The target is a nuclear transport factor 2 family protein from Bacteroidota.

Target sequence: MKKILFALVFTLSLNLNAQWKGTTSNDDQRTMMVQRHMDLYPKNDQSQLKNLFTKESTININGVNLPEGADDLAEAERMHHKIFKNIKFQVGANITSKYENGQIWTHVWAWWSGEGKKTKKSSVVPVHIAFKWDGVKATEAYMMYDPTALNNEIAANN

Starting minibinder sequence: MKKISKEDKRKLAEEMDELFDEFFSKMPNPTDEDQNDYKQKKKEIFEKYGVDSDEFSEIFEELQ

The predicted pose of the binder on its target:
Amino acid sequence: MKKILFALVFTLSLNLNAQWKGTTSNDDQRTMMVQRHMDLYPKNDQSQLKNLFTKESTININGVNLPEGADDLAEAERMHHKIFKNIKFQVGANITSKYENGQIWTHVWAWWSGEGKKTKKSSVVPVHIAFKWDGVKATEAYMMYDPTALNNEIAANN
Amino acid sequence: MKKISKEDKRKLAEEMDELFDEFFSKMPNPTDEDQNDYKQKKKEIFEKYGVDSDEFSEIFEELQ
Repeated sequence: MKKILFALVFTLSLNLNAQWKGTTSNDDQRTMMVQRHMDLYPKNDQSQLKNLFTKESTININGVNLPEGADDLAEAERMHHKIFKNIKFQVGANITSKYENGQIWTHVWAWWSGEGKKTKKSSVVPVHIAFKWDGVKATEAYMMYDPTALNNEIAANN
Repeated sequence: MKKISKEDKRKLAEEMDELFDEFFSKMPNPTDEDQNDYKQKKKEIFEKYGVDSDEFSEIFEELQ
């Protein structure tokens, strides 16, 4: 009896630690919270970032953490609107996965577009964003995109 | 949050925008010194206007 019980508990513990299997959804609350900000960003509206992130959340852009999380993401978004016009953010996919290991992630695949106010160049840039959740707040975000258009416009505003 | 004039809110936002633009020009390879300098200067601007980070976020919303 005791040996069978110990073996069962040990087996269950190993299974829980190894599980990256899960379910996905595009209509859950986390996906909707992310979509709400994606809809507001082209309007230069950062009002919902405080509902999405915590003060301790980390925001990583192309491998580099912003110094002060979501507050600096808000600054970056405002800078985009200062130097580009006609900003659009066309979401192709916005999906939340819940894994059996207890992790929850949202992934956004989207197309950013804008026209440089100084360069007059229009660009379309594929963007991926991953959000890691703790409850209903994202504690980490990872943004990956080719920064060439942004860097060129920043240099032209130098 | 103390009452800050609309003019001072605009000046605060401008000072923060300039500070952030300076830091972001160092991407993708800011040094630890660059990050510490940015954080210290941000703290100094907040102290100048008597705000904290939550109050500053509210100011962004008002100025839109």

Every structure and binding outcome described here is a computational prediction, not a measurement.

The first mutant carries Lys42Pro in the binder's second helix, and its predicted binding is reduced relative to the starting design, which remains the parent. Lys42 rests against target Glu68 and forms salt bridges with Glu68 and Asp72, whereas the mutant cannot be placed reliably on the target. Proline removes the positive charge and tends to distort a helix, and either effect could account for the loss.

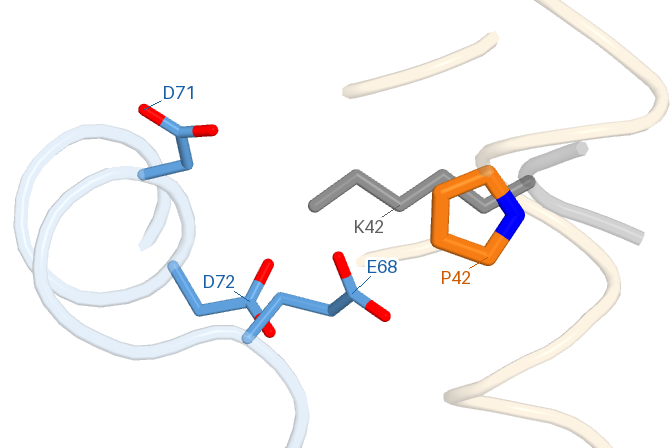
Lys42Pro, laid onto the parent's pose, is shown near target Glu68, Asp71 and Asp72, with the old side chain gray, the new one orange and target residues blue. Dashes in these pictures mark polar contacts in a single prediction; the text follows the consensus of the predictions, so the two can differ.

Gln35Phe, in the same helix, is predicted to be harmful. The parent's glutamine only grazes Asn65 and Pro67 in a target loop, yet with phenylalanine the binding mode becomes uncertain. Such light contacts do not explain the result, although a bulky ring may be hard to accommodate here.

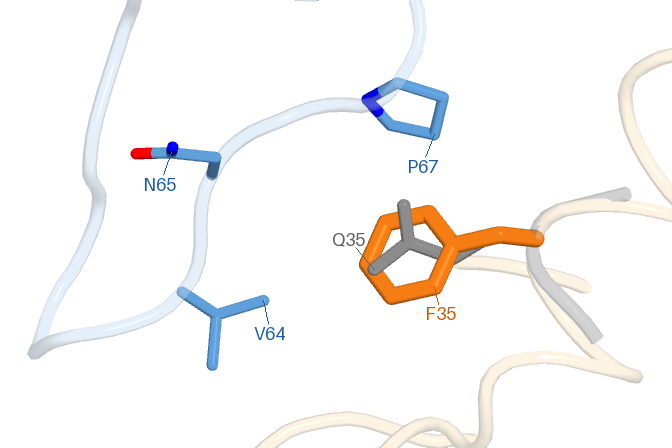
Gln35Phe is shown beside target Val64, Asn65 and Pro67.

With Phe20Lys, in the binder's first helix, predicted binding is reduced. Phe20 lies against Asp72, Glu75, Ala76 and Met79 along a target helix, and the lysine mutant has no dependable docked position. Despite the acidic residues, this site appears to call for a nonpolar ring that can cover Ala76 and Met79.

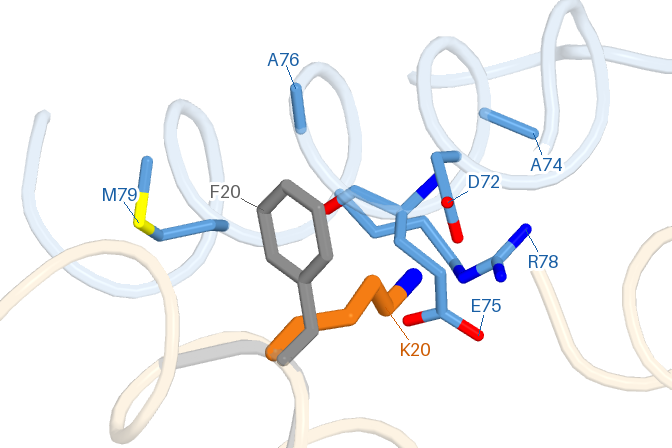
Phe20Lys, laid onto the parent's pose, is shown against target Asp72, Glu75, Ala76 and Met79.

Lys39Ala, in the second helix, is predicted to be harmful. The lysine lies across target Pro67 and Glu68, and shortening it to a methyl group leaves the placement of the binder in doubt. Its long carbon chain probably supplies packing against this loop, while its positive charge suits the nearby glutamate.

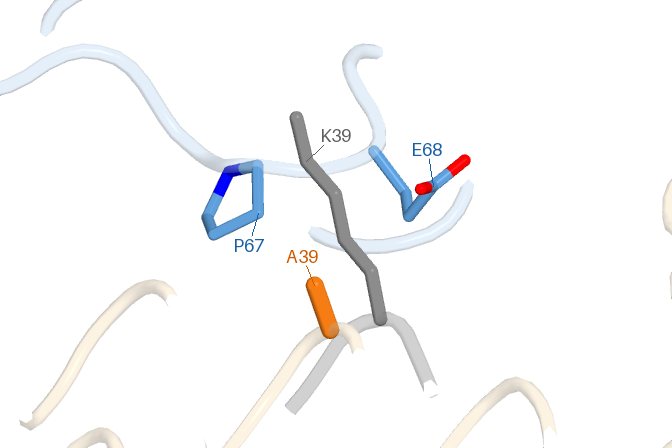
Lys39Ala is shown next to target Pro67 and Glu68.

Combining Phe24Pro in the first helix with Phe60Tyr in the third gives a mutant whose predicted binding is reduced. In the parent, Phe24 contacts a hydrophobic patch of target Met79, Leu150 and Ile154, and Phe60 leans on target Arg78. No trustworthy complex emerges for the mutant. A helix-breaking proline is a plausible cause, but this pair does not separate the effects of its mutations.

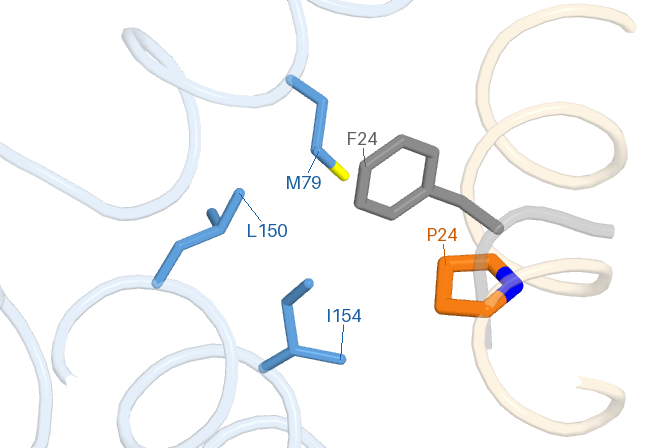
Phe24Pro, laid onto the parent's pose, is shown facing target Met79, Leu150 and Ile154.

For Asp21Ile, in the first helix, predicted binding is greatly improved, and this mutant becomes the parent. Asp21 forms a salt bridge with target Lys82, while isoleucine makes nonpolar contact with both Met79 and Lys82. Elsewhere on the binder, Glu14 takes up a salt bridge with Lys82, Asp17 settles against that lysine, and Ser53 hydrogen-bonds to target Asp71. The likely advantage is that isoleucine extends the hydrophobic surface around Met79 while another residue pairs with the lysine's charge.

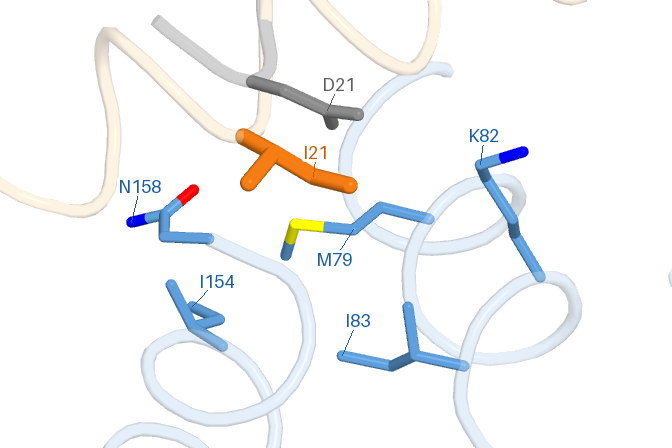
Asp21Ile is shown among target Met79, Lys82, Ile83 and Ile154.

Pro28Gln, in the loop after the binder's first helix, is predicted to be harmful and is not kept. Both side chains make only marginal contact with target Val64, and binder Met27 gains a contact with target Leu66. These contacts offer no explanation for the decline.

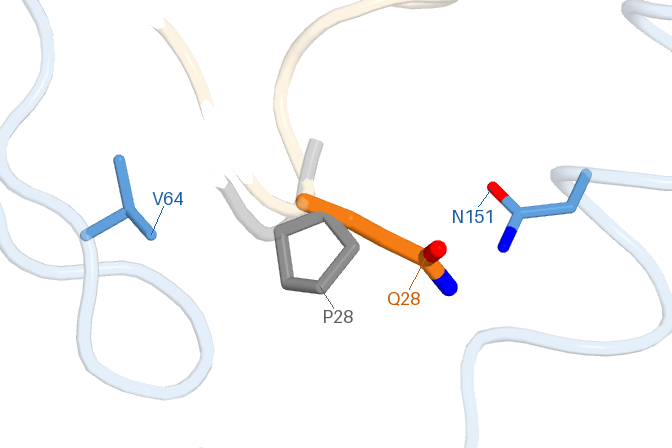
Pro28Gln is shown near target Val64 and Asn151.

Asp17Ile, in the first helix, is predicted to be helpful and is carried into the new parent. Asp17 touches target Lys82 but also sits close to the like charge of target Glu75. Isoleucine lies against Arg78 and Lys82, so the gain probably reflects relief of repulsion together with packing on the carbon portions of these long side chains. Binder Glu18 now forms a salt bridge with Lys82, and Lys42 rests on target Glu68. In the third helix, Ser53 and Ser57 lose their hydrogen bonds to target Asp71 and Arg78, and Glu61 is no longer close to target Asp45.

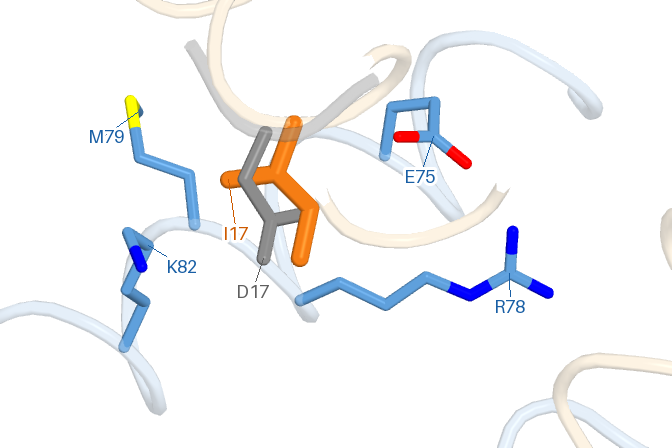
Asp17Ile is shown with target Glu75, Arg78, Met79 and Lys82.

Predicted binding is sharply reduced by Lys39Glu. In place of the lysine's contacts with target Pro67 and Glu68, the mutant offers no well-defined mode of docking. The charge reversal puts a carboxylate beside an acidic part of the target, which probably adds repulsion to the loss of packing. The parent keeps Lys39.

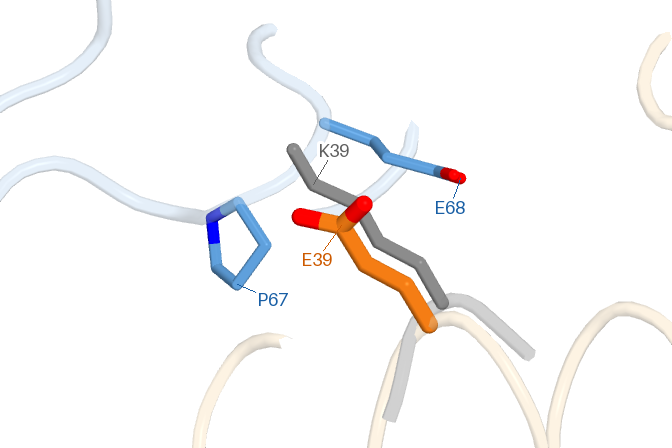
Lys39Glu is shown beside target Pro67 and Glu68.

Pro28Lys is predicted to be harmless, with essentially no change from the parent, and is not adopted. Lysine, like proline, just brushes target Val64. Binder Met27 gains contact with target Leu66, while Lys42 loses its packing on target Glu68. Proline is therefore not strictly required in this loop, and the contacts do not show why lysine is tolerated when glutamine is not.

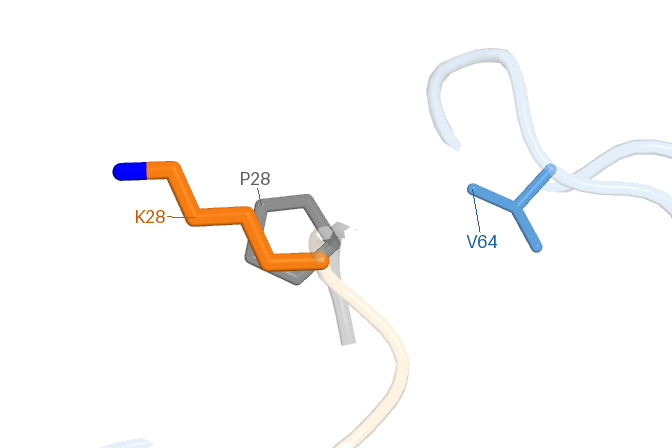
Pro28Lys is shown near target Val64.

When Asp54Phe is introduced into the third helix, predicted binding is reduced. Asp54 forms a salt bridge with target Lys55, whereas phenylalanine finds no lasting contact with the target. The mutation appears to give up a charge pair without gaining any packing in return.

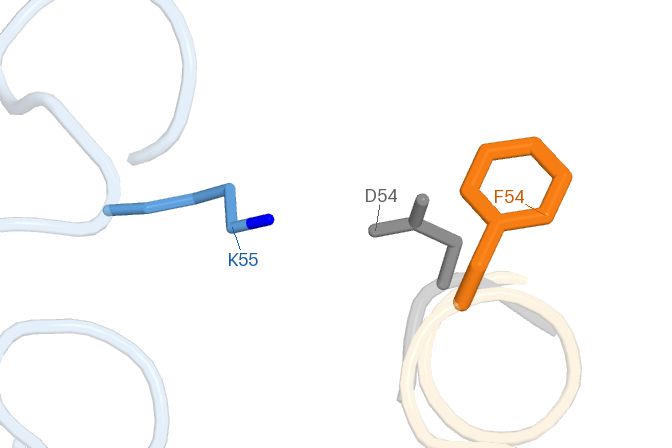
Asp54Phe is shown opposite target Lys55.

Glu14Tyr, in the first helix, is predicted to be harmful. In the current parent, Glu14 only skims target Lys82, and tyrosine does the same, so direct contacts say little about the outcome. Glu14 does pair with this lysine in the Asp21Ile mutant, which suggests that its negative charge may be useful even when the contact is loose.

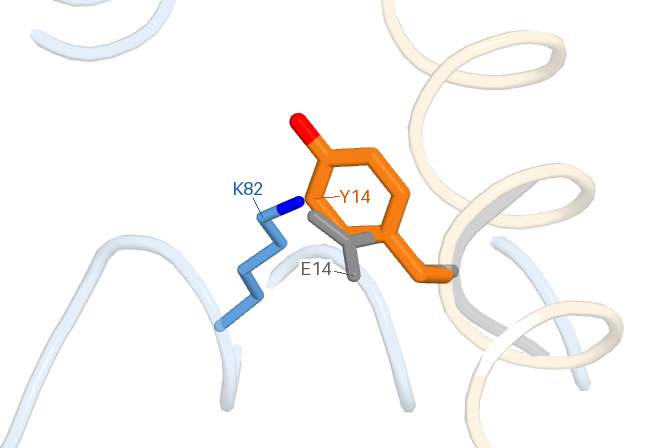
Glu14Tyr is shown near target Lys82.

With Lys39His, predicted binding is reduced. Histidine preserves the packing on target Pro67 and Glu68 and adds a hydrogen bond to Glu68, but binder Glu18 loses its salt bridge with target Lys82. Histidine is shorter than lysine and mostly uncharged at neutral pH. Taken with the alanine and glutamate mutants, this suggests that a long, positive side chain best suits position 39.

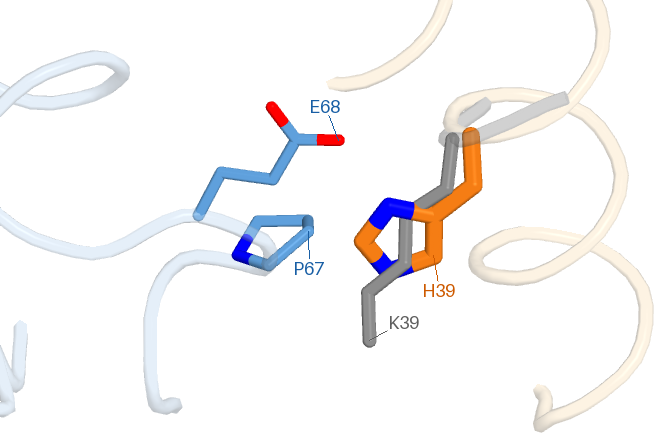
Lys39His is shown against target Pro67 and Glu68.

Phe20Tyr is predicted to be strongly harmful. The ring still contacts target Asp72, Glu75, Ala76 and Met79, and the added hydroxyl hydrogen-bonds to the backbone of Asp72. However, the salt bridge from binder Glu18 to target Lys82 disappears, as does the packing of binder Lys42 on target Glu68. The hydroxyl may crowd a snug site or be costly to bury. As with lysine, a polar group seems poorly suited to this position, even when it finds a partner.

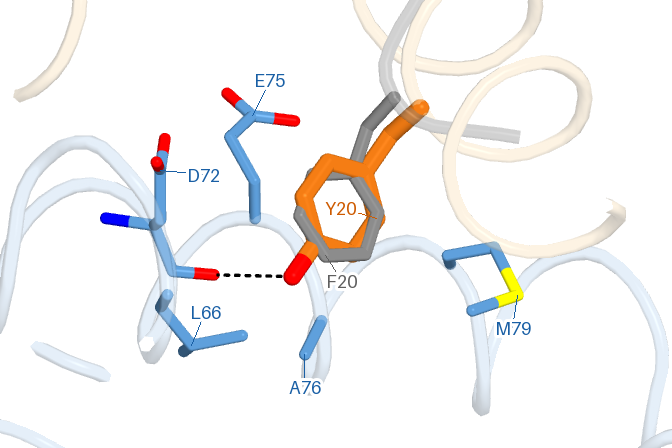
Phe20Tyr is shown among target Leu66, Asp72, Glu75, Ala76 and Met79.

For Phe23Val, in the first helix, predicted binding is greatly reduced. Phe23 rests on target Pro67, while valine makes no persistent contact with the target, and binder Lys42 also loses its packing on Glu68. Aromatic rings stack well against proline, and valine is probably too short to reach it.

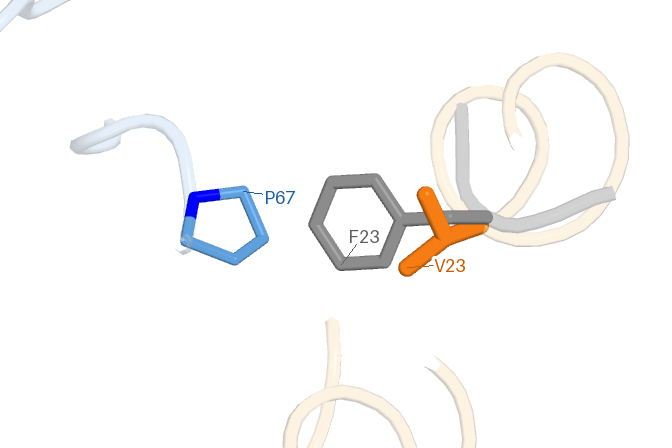
Phe23Val is shown facing target Pro67.

The double mutant Ile17Asn and Ile21Leu leaves predicted binding essentially unchanged, and the parent is retained. Asn17 keeps the contact with target Lys82 but not with Arg78, while Leu21 keeps Met79 and also reaches Ile154. Binder Ser53 and Gln64 gain hydrogen bonds to target Asp71 and Asn44, and Glu61 again approaches the like charge of target Asp45. The Glu18 salt bridge to target Lys82 is lost, along with the packing of binder Lys42 and Phe56 on target Glu68 and Glu75, respectively. Both mutations may be tolerated, or their effects may cancel. The result is consistent with position 17 benefiting mainly from the absence of a negative charge.

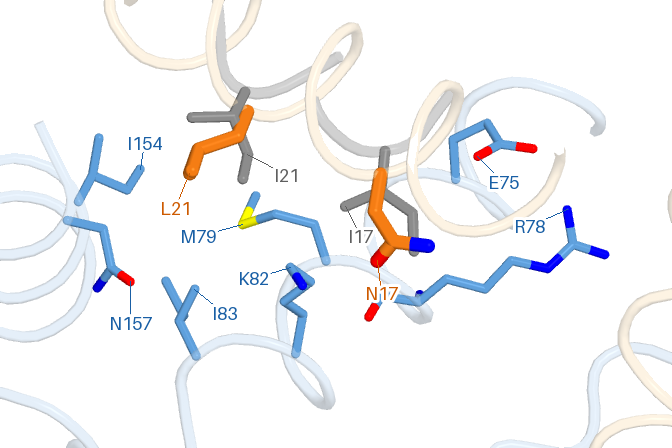
Ile17Asn and Ile21Leu are shown with target Glu75, Arg78, Met79, Lys82 and Ile154.

Phe60Tyr on its own is predicted to be helpful, and this mutant becomes the parent. The ring stays against target Arg78, and the new hydroxyl hydrogen-bonds to Asn44 in a target loop. Binder Gln64 also gains a hydrogen bond to Asn44. Unlike at position 20, the hydroxyl here seems to add a polar contact without disturbing the packing. This points to Phe24Pro as the likelier cause of the earlier double mutant's decline, although the parent differs.

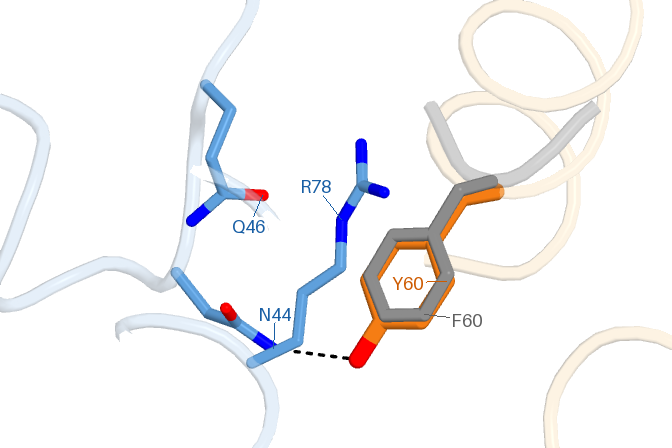
Phe60Tyr is shown with target Asn44, Gln46 and Arg78.

Together, Ile21Val and Pro28Ser are predicted to be harmful and are not kept. Valine still contacts target Met79, and serine, like proline, scarcely meets target Val64. Binder Met27 gains contact with target Leu66, but Glu14 loses a salt bridge with target Lys82 and Gln35 loses its packing on target Pro67. The smaller valine may cover Met79 less well, though the decline cannot be assigned to either mutation.

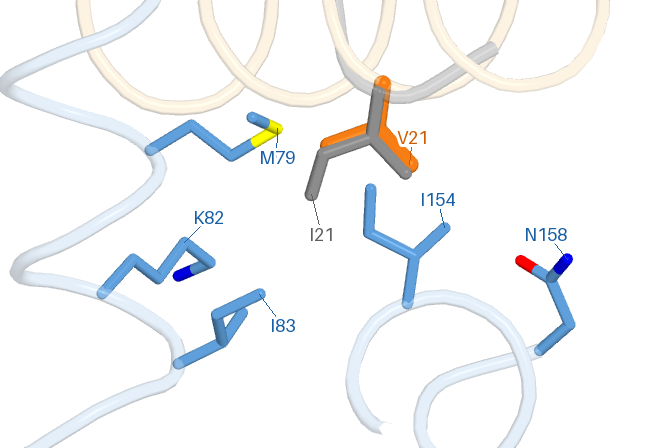
Ile21Val is shown among target Met79, Lys82, Ile83 and Ile154.

With Phe24Met in the first helix and Glu61Gln in the third, predicted binding is improved, and both are carried forward. Phe24 contacts target Ile61, Met79, Leu150 and Ile154, of which methionine retains Met79 and Ile154. Binder Glu61 lies against target Ser47, whereas glutamine hydrogen-bonds to the backbone of target Gln46. Binder Ile17 also gains a backbone hydrogen bond to target Glu75. A flexible methionine may let the helix settle more comfortably, and glutamine removes a negative charge from the vicinity of target Asp45, but their separate contributions are unknown.

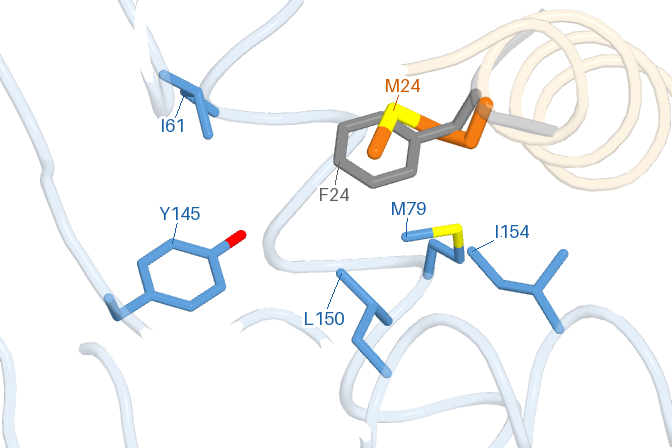
Phe24Met is shown with target Ile61, Met79, Tyr145, Leu150 and Ile154.

This last mutant is the best design overall. It carries Asp17Ile, Asp21Ile, Phe24Met, Phe60Tyr and Glu61Gln, its interface is modelled with confidence, and its predicted binding is greatly improved over the starting design.

Final sequence: MKKISKEDKRKLAEEMIELFIEFMSKMPNPTDEDQNDYKQKKKEIFEKYGVDSDEFSEIYQELQ

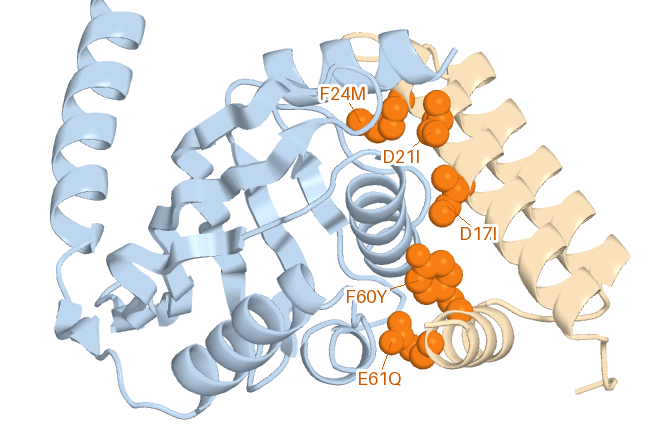
The whole final complex is shown with the target pale blue, the binder pale orange and the side chains that differ from the start as orange spheres.

Against this target, the predictions favor a nonpolar face on the binder's first helix, centered on target Met79. Binder position 20 prefers phenylalanine over tyrosine or lysine, and position 21 prefers a sizeable aliphatic side chain such as isoleucine over aspartate. Position 24 accepts phenylalanine or methionine against target Met79 and Ile154. Position 17 does better without a negative charge near target Glu75, while an acidic residue at position 14 can pair with target Lys82.

Around target Pro67, Glu68 and Asp72, the predictions favor a large ring at binder position 23 and lysines at positions 39 and 42. Binder Tyr38 also contacts Pro67 and hydrogen-bonds to Asp72, though it was never varied. On the third helix, the favored residues are an aspartate at position 54 for target Lys55 and a tyrosine at position 60 that spans target Arg78 and Asn44. A neutral glutamine at position 61 is supported only in combination with Met24.

The changes to avoid, according to the predictions, are proline in the contacting helices, negative charge beside the target's acidic residues, polar groups at position 20, shorter side chains against Pro67, and aromatic rings at peripheral positions 14, 35 and 54. An added hydrogen bond appears to help only when the surrounding packing and charge pairing are preserved.